Editing a minibinder against a Myxococcia response regulator

The starting design is an 88-residue minibinder that lays its first strand along a loop of its target, a response regulator from Myxococcia. Its sheet covers a target helix, and its second helix flanks the loop.

Target sequence: MPTTSDSSCSVLVVEDAVSAGSTLARLLREDGYEVEVVLDGEAAMHRLARAPTPDVLVTDYRLPRADGLEVATFGRRLHPDLGVVMVTSYPEVIARIAPRADVPTVMLSKPLIYAELTRVLEAMSARLLAPA

Starting binder: MSEEEELKKLVKELVEALKEVAEEIKKKPDEIPAGKKLAEKLRVIFRHGKPPEAIIILPNKVIMITEEGIVIEFDLKKAEVTKIEKKQ

Folding the sequences together gives this model.
């Protein structure tokens, strides 16, 4: 069983709107997540290539410099177990064009319902804490 | 329409939608999750006006973020705006 002091889920939030990203990060940090925010897809990919790797990527689909699917594909190439949550106005459309992966991308619709996000993150965090 | 007038219209439409959801919560508090009902109403509003940059729906409040970086918080139980701030 994991220890509470050493077992926080780390989340990389990709959001080009500064106030939206900082607001979401504050909410998640209040719920015990370790959160970093980047403003575009290129910054996200650079961060995913550096240790320590975030446990979960939370990203919009539409981003400057690289879309959320490009970021997710890049991150999962490096870390096949990376959790991915994609927030979009068109989750059914994006799901159809998303590449297949062993760990599926969770699509959430806009407007973002925060409880849906935390439910997904709790499920992803529980998987990370389980021994192989 | 000026930028200020567009913001006032968006805030008014948001407040009206939030008040409708708040009234539904009071009438039937356990029937339909307020967040999903509100999300549906707000999607309709977005198709007819300038949408905010982001909206985050929590169990007891809604946070709206404008393109200008203004953060607006609305209390769903009180059906009123409780905070407006501009982040730097």
């Amino acid at each position: 069983m994991p220890t509470t002091s050493d077992s926080s889920c780390s989340v990389l939030v990709v959001e080009d709107a500064v106030s939206a990203g900082s607001t979401l990060a504050r909410l998640l940090r209040e719920d015990g997540y370790e959160v970093e925010v980047v403003l575009d897809g290129e910054a996200a990919m650079h961060r995913l290539a550096r240790a320590p790797t975030p446990d979960v990527l939370v990203t919009d689909y539409r981003l400057p410099r690289a879309d959320g699917l490009e970021v997710a594909t890049f991150g999962r190439r490096l870390h096949p177990d990376l959790g991915v949550v994609m927030v979009t106005s068109y989750p059914e459309v994006i799901a159809r064009i998303a590449p297949r992966a062993d760990v599926p991308t969770v699509m959430l619709s806009k407007p973002l319902i925060y409880a849906e996000l935390t439910r997904v993150l709790e499920a992803m965090s529980a998987r990370l804490l389980a021994p192989a | 329409m000026s930028e200020e007038e567009e913001l006032k219209k968006l805030v008014k439409e948001l407040v009206e939608a939030l008040k409708e959801v708040a009234e539904e919560i009071k009438k039937k508090p356990d029937e339909i999750p307020a967040g999903k009902k509100l999300a549906e109403k707000l999607r309709v509003i977005f198709r007819h006006g300038k949408p905010p940059e982001a909206i985050i729906i929590l169990p007891n409040k809604v946070i709206m973020i404008t393109e200008e970086g203004i953060v607006i918080e609305f209390d769903l139980k009180k059906a009123e705006v409780t905070k407006i701030e501009k982040k730097q």

Binder I55 and I57 form backbone hydrogen bonds with the target's L112 to Y114 stretch, while binder I56, L58 and I63 gather around target L27. All structures and binding outcomes here are computational estimates, and none has been measured. Each candidate edits the binder's running best, initially the starting design.

1. Problem: Binder A39 and R43 rest on target P111, and R43 hydrogen-bonds to target S109 and K110. Binder L58 touches target L27 and Y114. What follows from A to V at position 39, R to K at 43 and L to A at 58? Solution: Predicted binding is much weaker. V39 adds target I113, but K43 disengages and A58 loses target L27. Either loss may contribute.

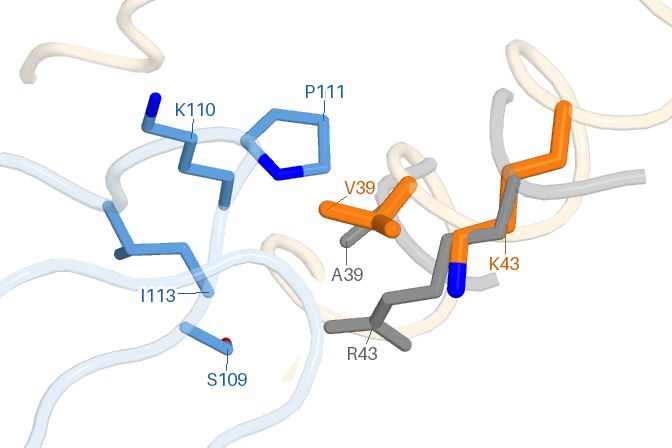
A to V at 39 and R to K at 43 near target S109, K110, P111 and I113, with old side chains gray, new ones orange and target residues blue. The close-ups each come from a single predicted structure, whose polar contacts are dashed; the discussion ignores those that don't recur across predictions.

2. Problem: Binder P33, in the second helix, has no steady target contact. What does P to K at position 33 do? Solution: The modelled interface improves, making this the running best. K33 also makes no lasting contact, so the benefit may come from replacing proline with a residue better suited to a helix.

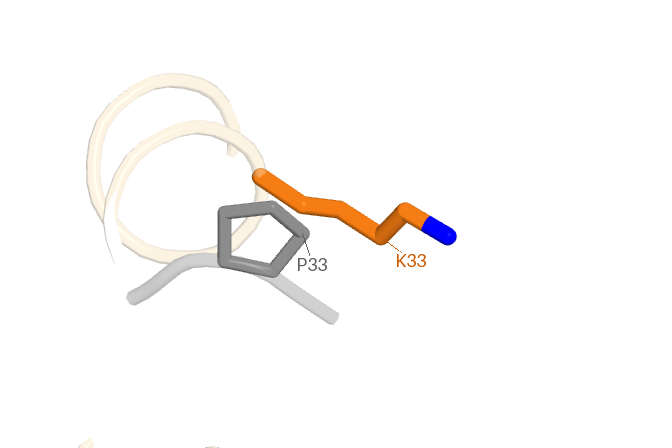
P to K at 33, with no target residue near enough to draw.

3. Problem: Binder I56 and L58, on the first strand, both touch target L27 and Y114. What about I to S at position 56 with L to Y at 58? Solution: Predicted affinity falls sharply. S56 keeps only Y114, and Y58 merely grazes L27. The hydrophobic cluster probably loosens.

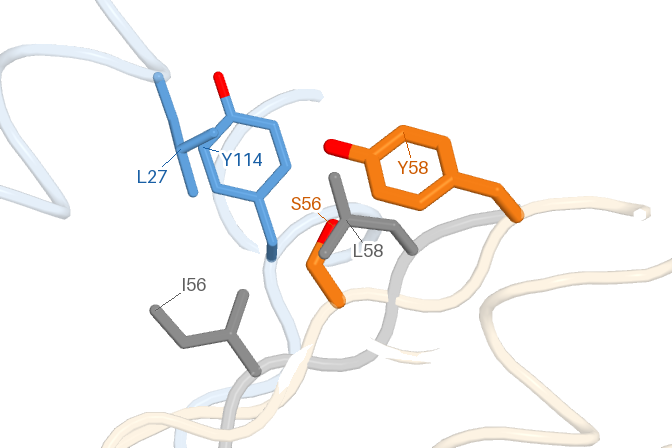
I to S at 56 and L to Y at 58, overlaid near target L27 and Y114.

4. Problem: How does L to Y at position 58 fare alone, where leucine meets target L27 and Y114? Solution: The modelled interface deteriorates greatly. Y58 only brushes L27, the pose shifts, and binder I57 loses its backbone bond to target L112. The bulky ring apparently fits poorly.

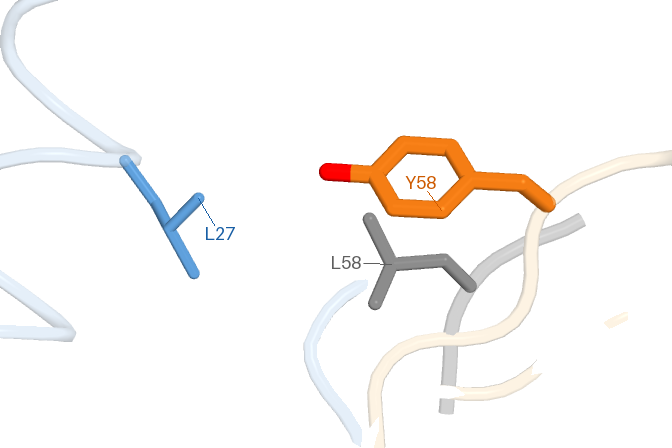
L to Y at 58, overlaid near target L27.

5. Problem: Binder L58 covers target L27 and Y114, while binder V71 skims target S19 and T23. What of L to F at position 58 with V to S at 71? Solution: This is expected to be a far weaker binder. F58 keeps both partners, but S71 loses touch, and binder I63 and G69 release target T23 and S19, respectively. Either edit could unsettle the sheet's fit.

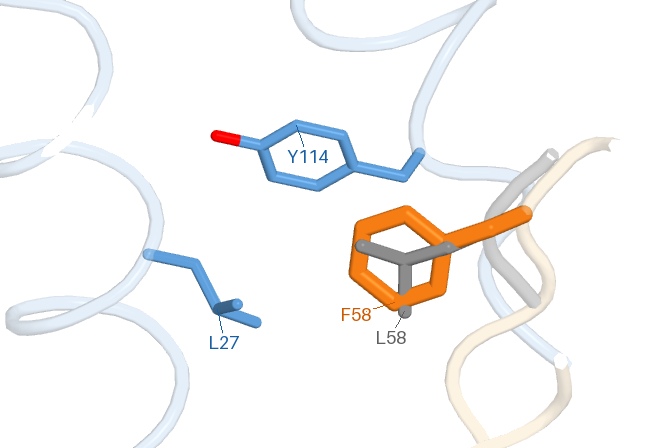
L to F at 58 beside target L27 and Y114.

6. Problem: What happens beside target L27 and Y114 with L to K at position 58? Solution: Predicted binding is weaker. The pose shifts, and K58 only grazes those residues and target D31. A charged side chain seems a poor substitute on this hydrophobic patch, even with an acid nearby.

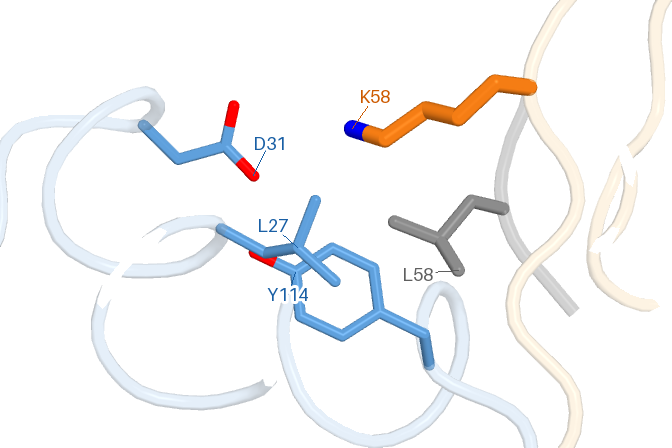
L to K at 58, overlaid near target L27, D31 and Y114.

7. Problem: Binder G35 skims target I113, which binder I57 presses against while backbone-bonding to target L112 and Y114. What do G to A at position 35 and I to V at 57 bring? Solution: They are predicted to diminish binding greatly. A35 settles against I113, but V57 holds no steady contact, suggesting disrupted strand pairing.

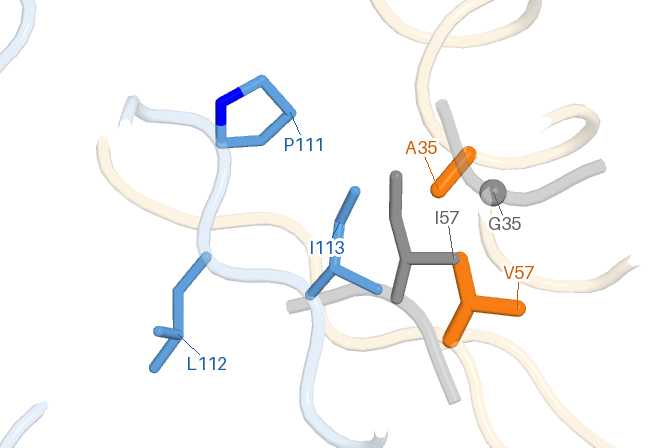
I to V at 57 and G to A at 35 near target P111, L112 and I113.

8. Problem: Binder G35 brushes target I113, and binder E53 touches target A17 near the target acids E15 and D16. How about G to E at position 35 with E to D at 53? Solution: Predicted affinity falls. E35 contacts I113, and D53 keeps A17 while clearing the acids. These contacts do not explain the decline.

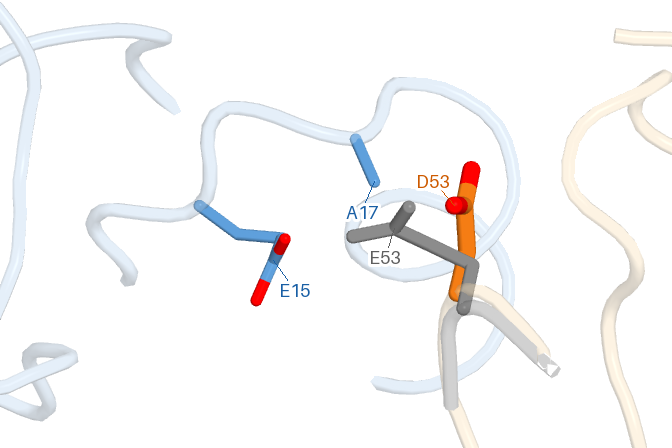
E to D at 53 near target E15 and A17.

9. Problem: Binder I32 touches target A115, binder I65 covers target S19, A20 and T23, and binder K87 grazes S19. What comes of I to K at position 32, I to V at 65 and K to M at 87? Solution: The modelled interface deteriorates. M87 rests on S19, but K32 disengages and V65 loses T23. The lost packing may outweigh the gain.

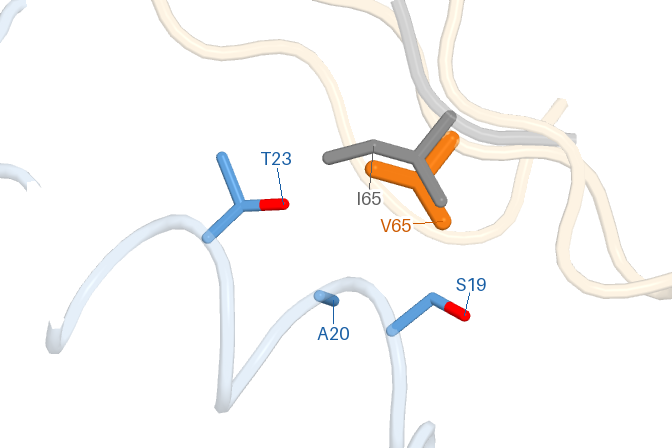
I to V at 65 beside target S19, A20 and T23.

10. Problem: Binder E53 meets target A17, and binder I57 pairs with target L112 and Y114. What about E to R at position 53 with I to L at 57? Solution: Predicted binding is about unchanged, and the running best stays. The pose differs, however: R53 forms a salt bridge with target E116, and L57 meets target I94 and T105. This says little about their fit in the original pose.

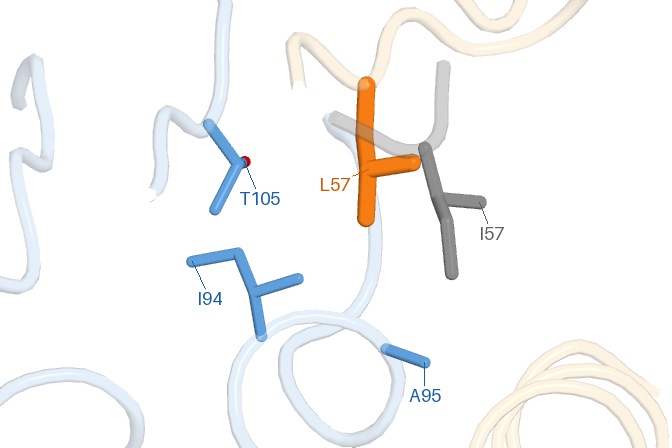
I to L at 57, overlaid near target I94, A95 and T105.

11. Problem: Binder D30 lacks steady contact, binder L42 and R43 touch target P111, and R43 bonds to target S109 and K110. What follows D to E at position 30, L to I at 42 and R to K at 43? Solution: A weaker binder is expected. I42 scarcely reaches P111, and K43 keeps P111 without the hydrogen bonds. A looser hold around that proline may be responsible.

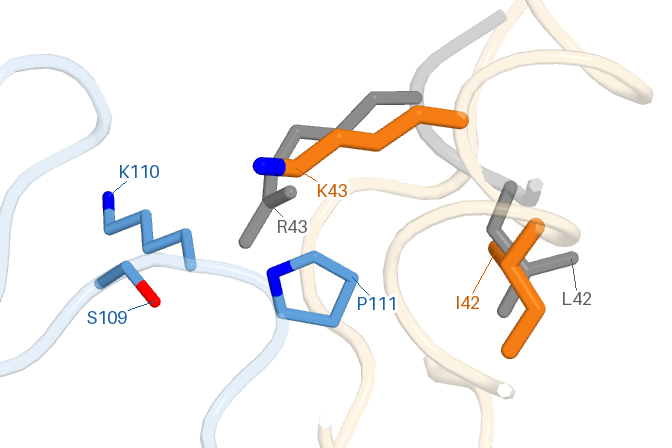
R to K at 43 and L to I at 42 near target S109, K110 and P111.

12. Problem: Binder A39 touches target P111, binder I65 covers target S19, A20 and T23, and binder Q88 skims target S22. What of A to M at position 39, I to V at 65 and Q to W at 88? Solution: Predicted affinity falls steeply. M39 keeps P111, V65 loses T23, and W88 grazes target V18. Binder K36 loses target I113 and E116, perhaps because methionine crowds the helix against the loop.

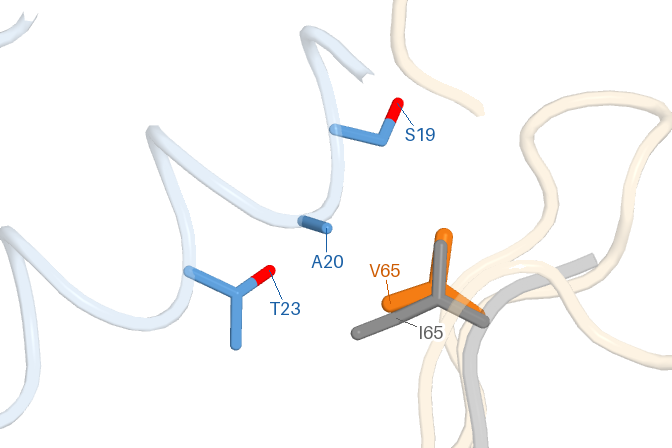
I to V at 65 facing target S19, A20 and T23.

13. Problem: Binder I32 touches target A115, binder R43 engages target S109 to P111, and binder E53 meets target A17. How do I to L at position 32, R to M at 43 and E to D at 53 fare? Solution: Predicted affinity holds roughly level, leaving the running best in place. L32 moves to target I113, D53 keeps A17, and M43 disengages. The arginine's bonds therefore seem dispensable in this combination.

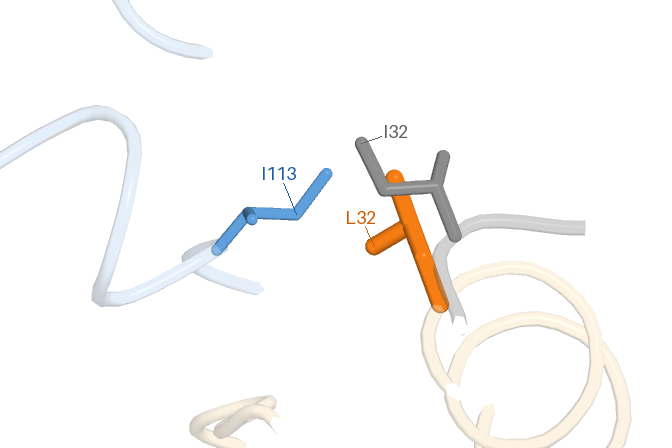
I to L at 32, overlaid near target I113.

14. Problem: Binder I32 rests on target A115, and binder Q88 brushes target S22. What do I to Q at position 32 and Q to Y at 88 do? Solution: The pair is predicted to diminish binding. Q32 loses contact, and Y88 just reaches target V18. Losing hydrophobic packing at 32 is a plausible cause, though not isolated.

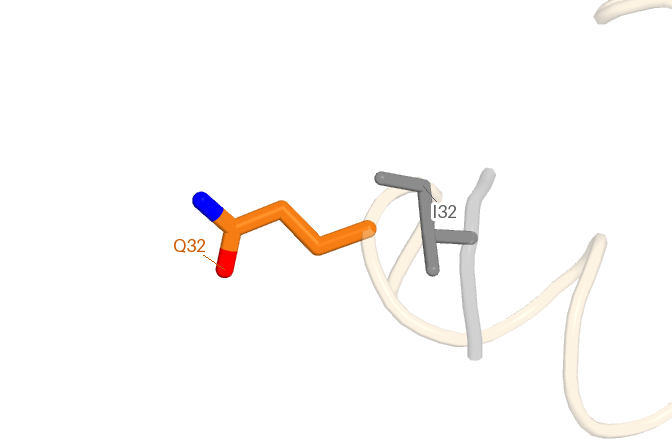
I to Q at 32, overlaid, with no target residue near enough to draw.

15. Problem: Binder L7 and K19, in the first helix, lack steady target contacts, while binder K87 grazes target S19. What about L to I at position 7, K to R at 19 and K to I at 87? Solution: Predicted binding is stronger, and all three join the running best. Only I87 contacts the target, settling against S19. That packing may help, but the edits share the credit.

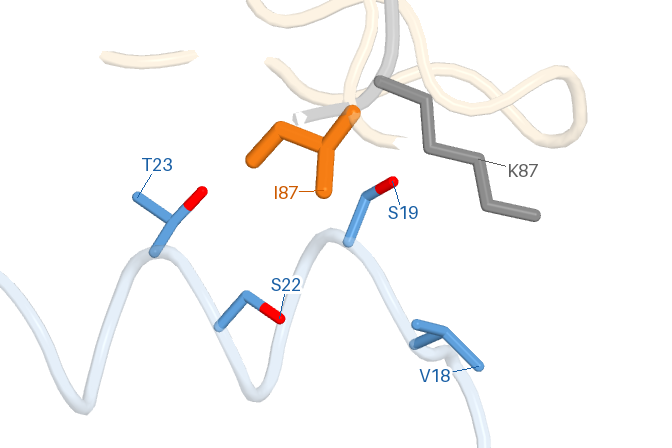
K to I at 87 near target V18, S19, S22 and T23.

16. Problem: Binder K37 and V44, in the second helix, make no lasting target contact. What comes of K to I at position 37 with V to K at 44? Solution: Predicted affinity rises, and both enter the running best. Neither new residue engages the target, but binder E31 now touches target A115. The helix may sit differently, though the contacts leave the cause uncertain.

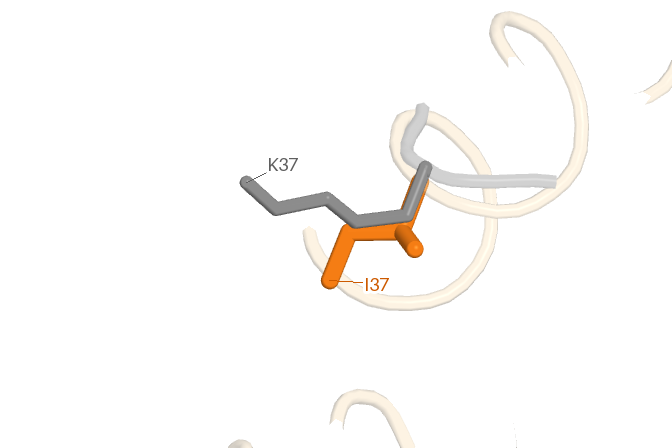
K to I at 37, with no target residue within drawing range.

17. Problem: Binder I32 now touches target A115, E116 and R119, and binder I65 covers target S19, A20 and T23. What does I to V at both positions 32 and 65 do? Solution: The modelled interface deteriorates markedly. V32 keeps its partners, while V65 loses T23. Valine is one carbon smaller, and its reduced reach at 65 is the likelier cause, though never tested alone.

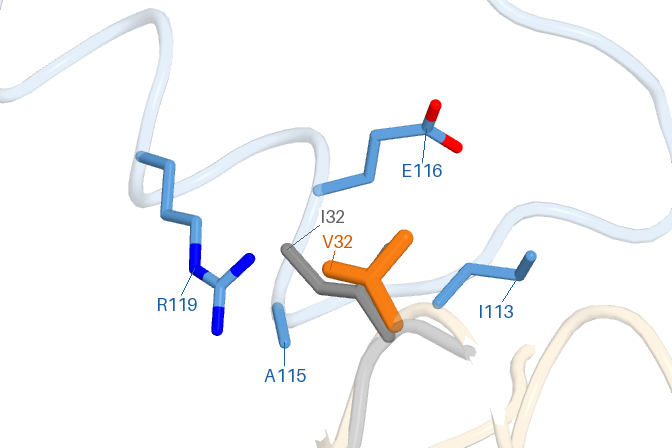
I to V at 32 near target I113, A115, E116 and R119.

18. Problem: Binder E31 touches target A115, and binder I55 lies on target P111 while backbone-bonding to target L112. What follows E to R at position 31 with I to K at 55? Solution: Predicted binding is far weaker. No reliable pose emerges, so new contacts cannot be read. Placing a charge against the proline might disturb the pairing.

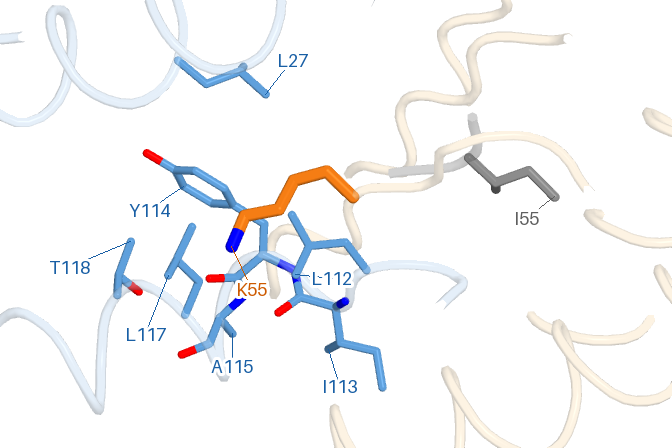
I to K at 55, laid onto the earlier pose near target L27, L112, I113 and Y114.

19. Problem: Binder A39 and R43 touch target P111, R43 bonds to target K110, and binder I57 pairs with target L112 and Y114. How about A to E at position 39, R to N at 43 and I to K at 57? Solution: This candidate is expected to be a much weaker binder. Its placement is too uncertain to assign contacts, though burying new charges against a hydrophobic loop would plausibly be costly.

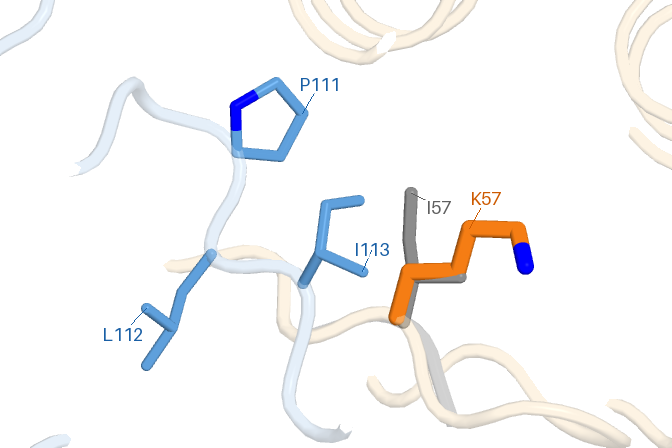
I to K at 57 near target P111, L112 and I113.

The overall best is candidate 16, with far stronger predicted binding than the start and a confidently modelled interface. It carries L to I at position 7, K to R at 19, P to K at 33, K to I at 37, V to K at 44 and K to I at 87.

Final binder: MSEEEEIKKLVKELVEALREVAEEIKKKPDEIKAGKILAEKLRKIFRHGKPPEAIIILPNKVIMITEEGIVIEFDLKKAEVTKIEKIQ

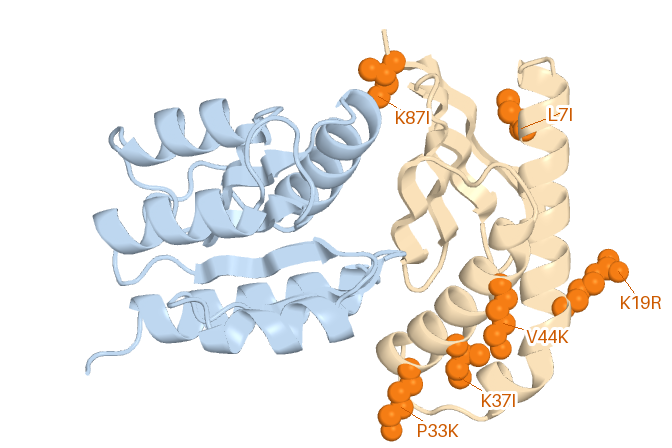
The final complex, with the target pale blue, the binder pale orange and side chains that differ from the start as orange spheres.

The predictions favor a binder that keeps I55 and I57 paired with the target's L112 to Y114 backbone, and aliphatic I56, L58 and I63 around target L27. Against the target helix, they favor isoleucine at binder 65, reaching target T23, and possibly at 87, against target S19. On the binder's second helix, they favor a hydrophobic residue at 32, K36 opposite target E116, a small A39 against target P111, and lysine over proline at 33. Binder R43 appears replaceable in at least one combination.

The predictions argue most directly against tyrosine or lysine at binder 58. With less certainty, since those edits came in groups, they also discourage smaller side chains at 56, 57, 58 or 65 and charges at 39, 55 or 57.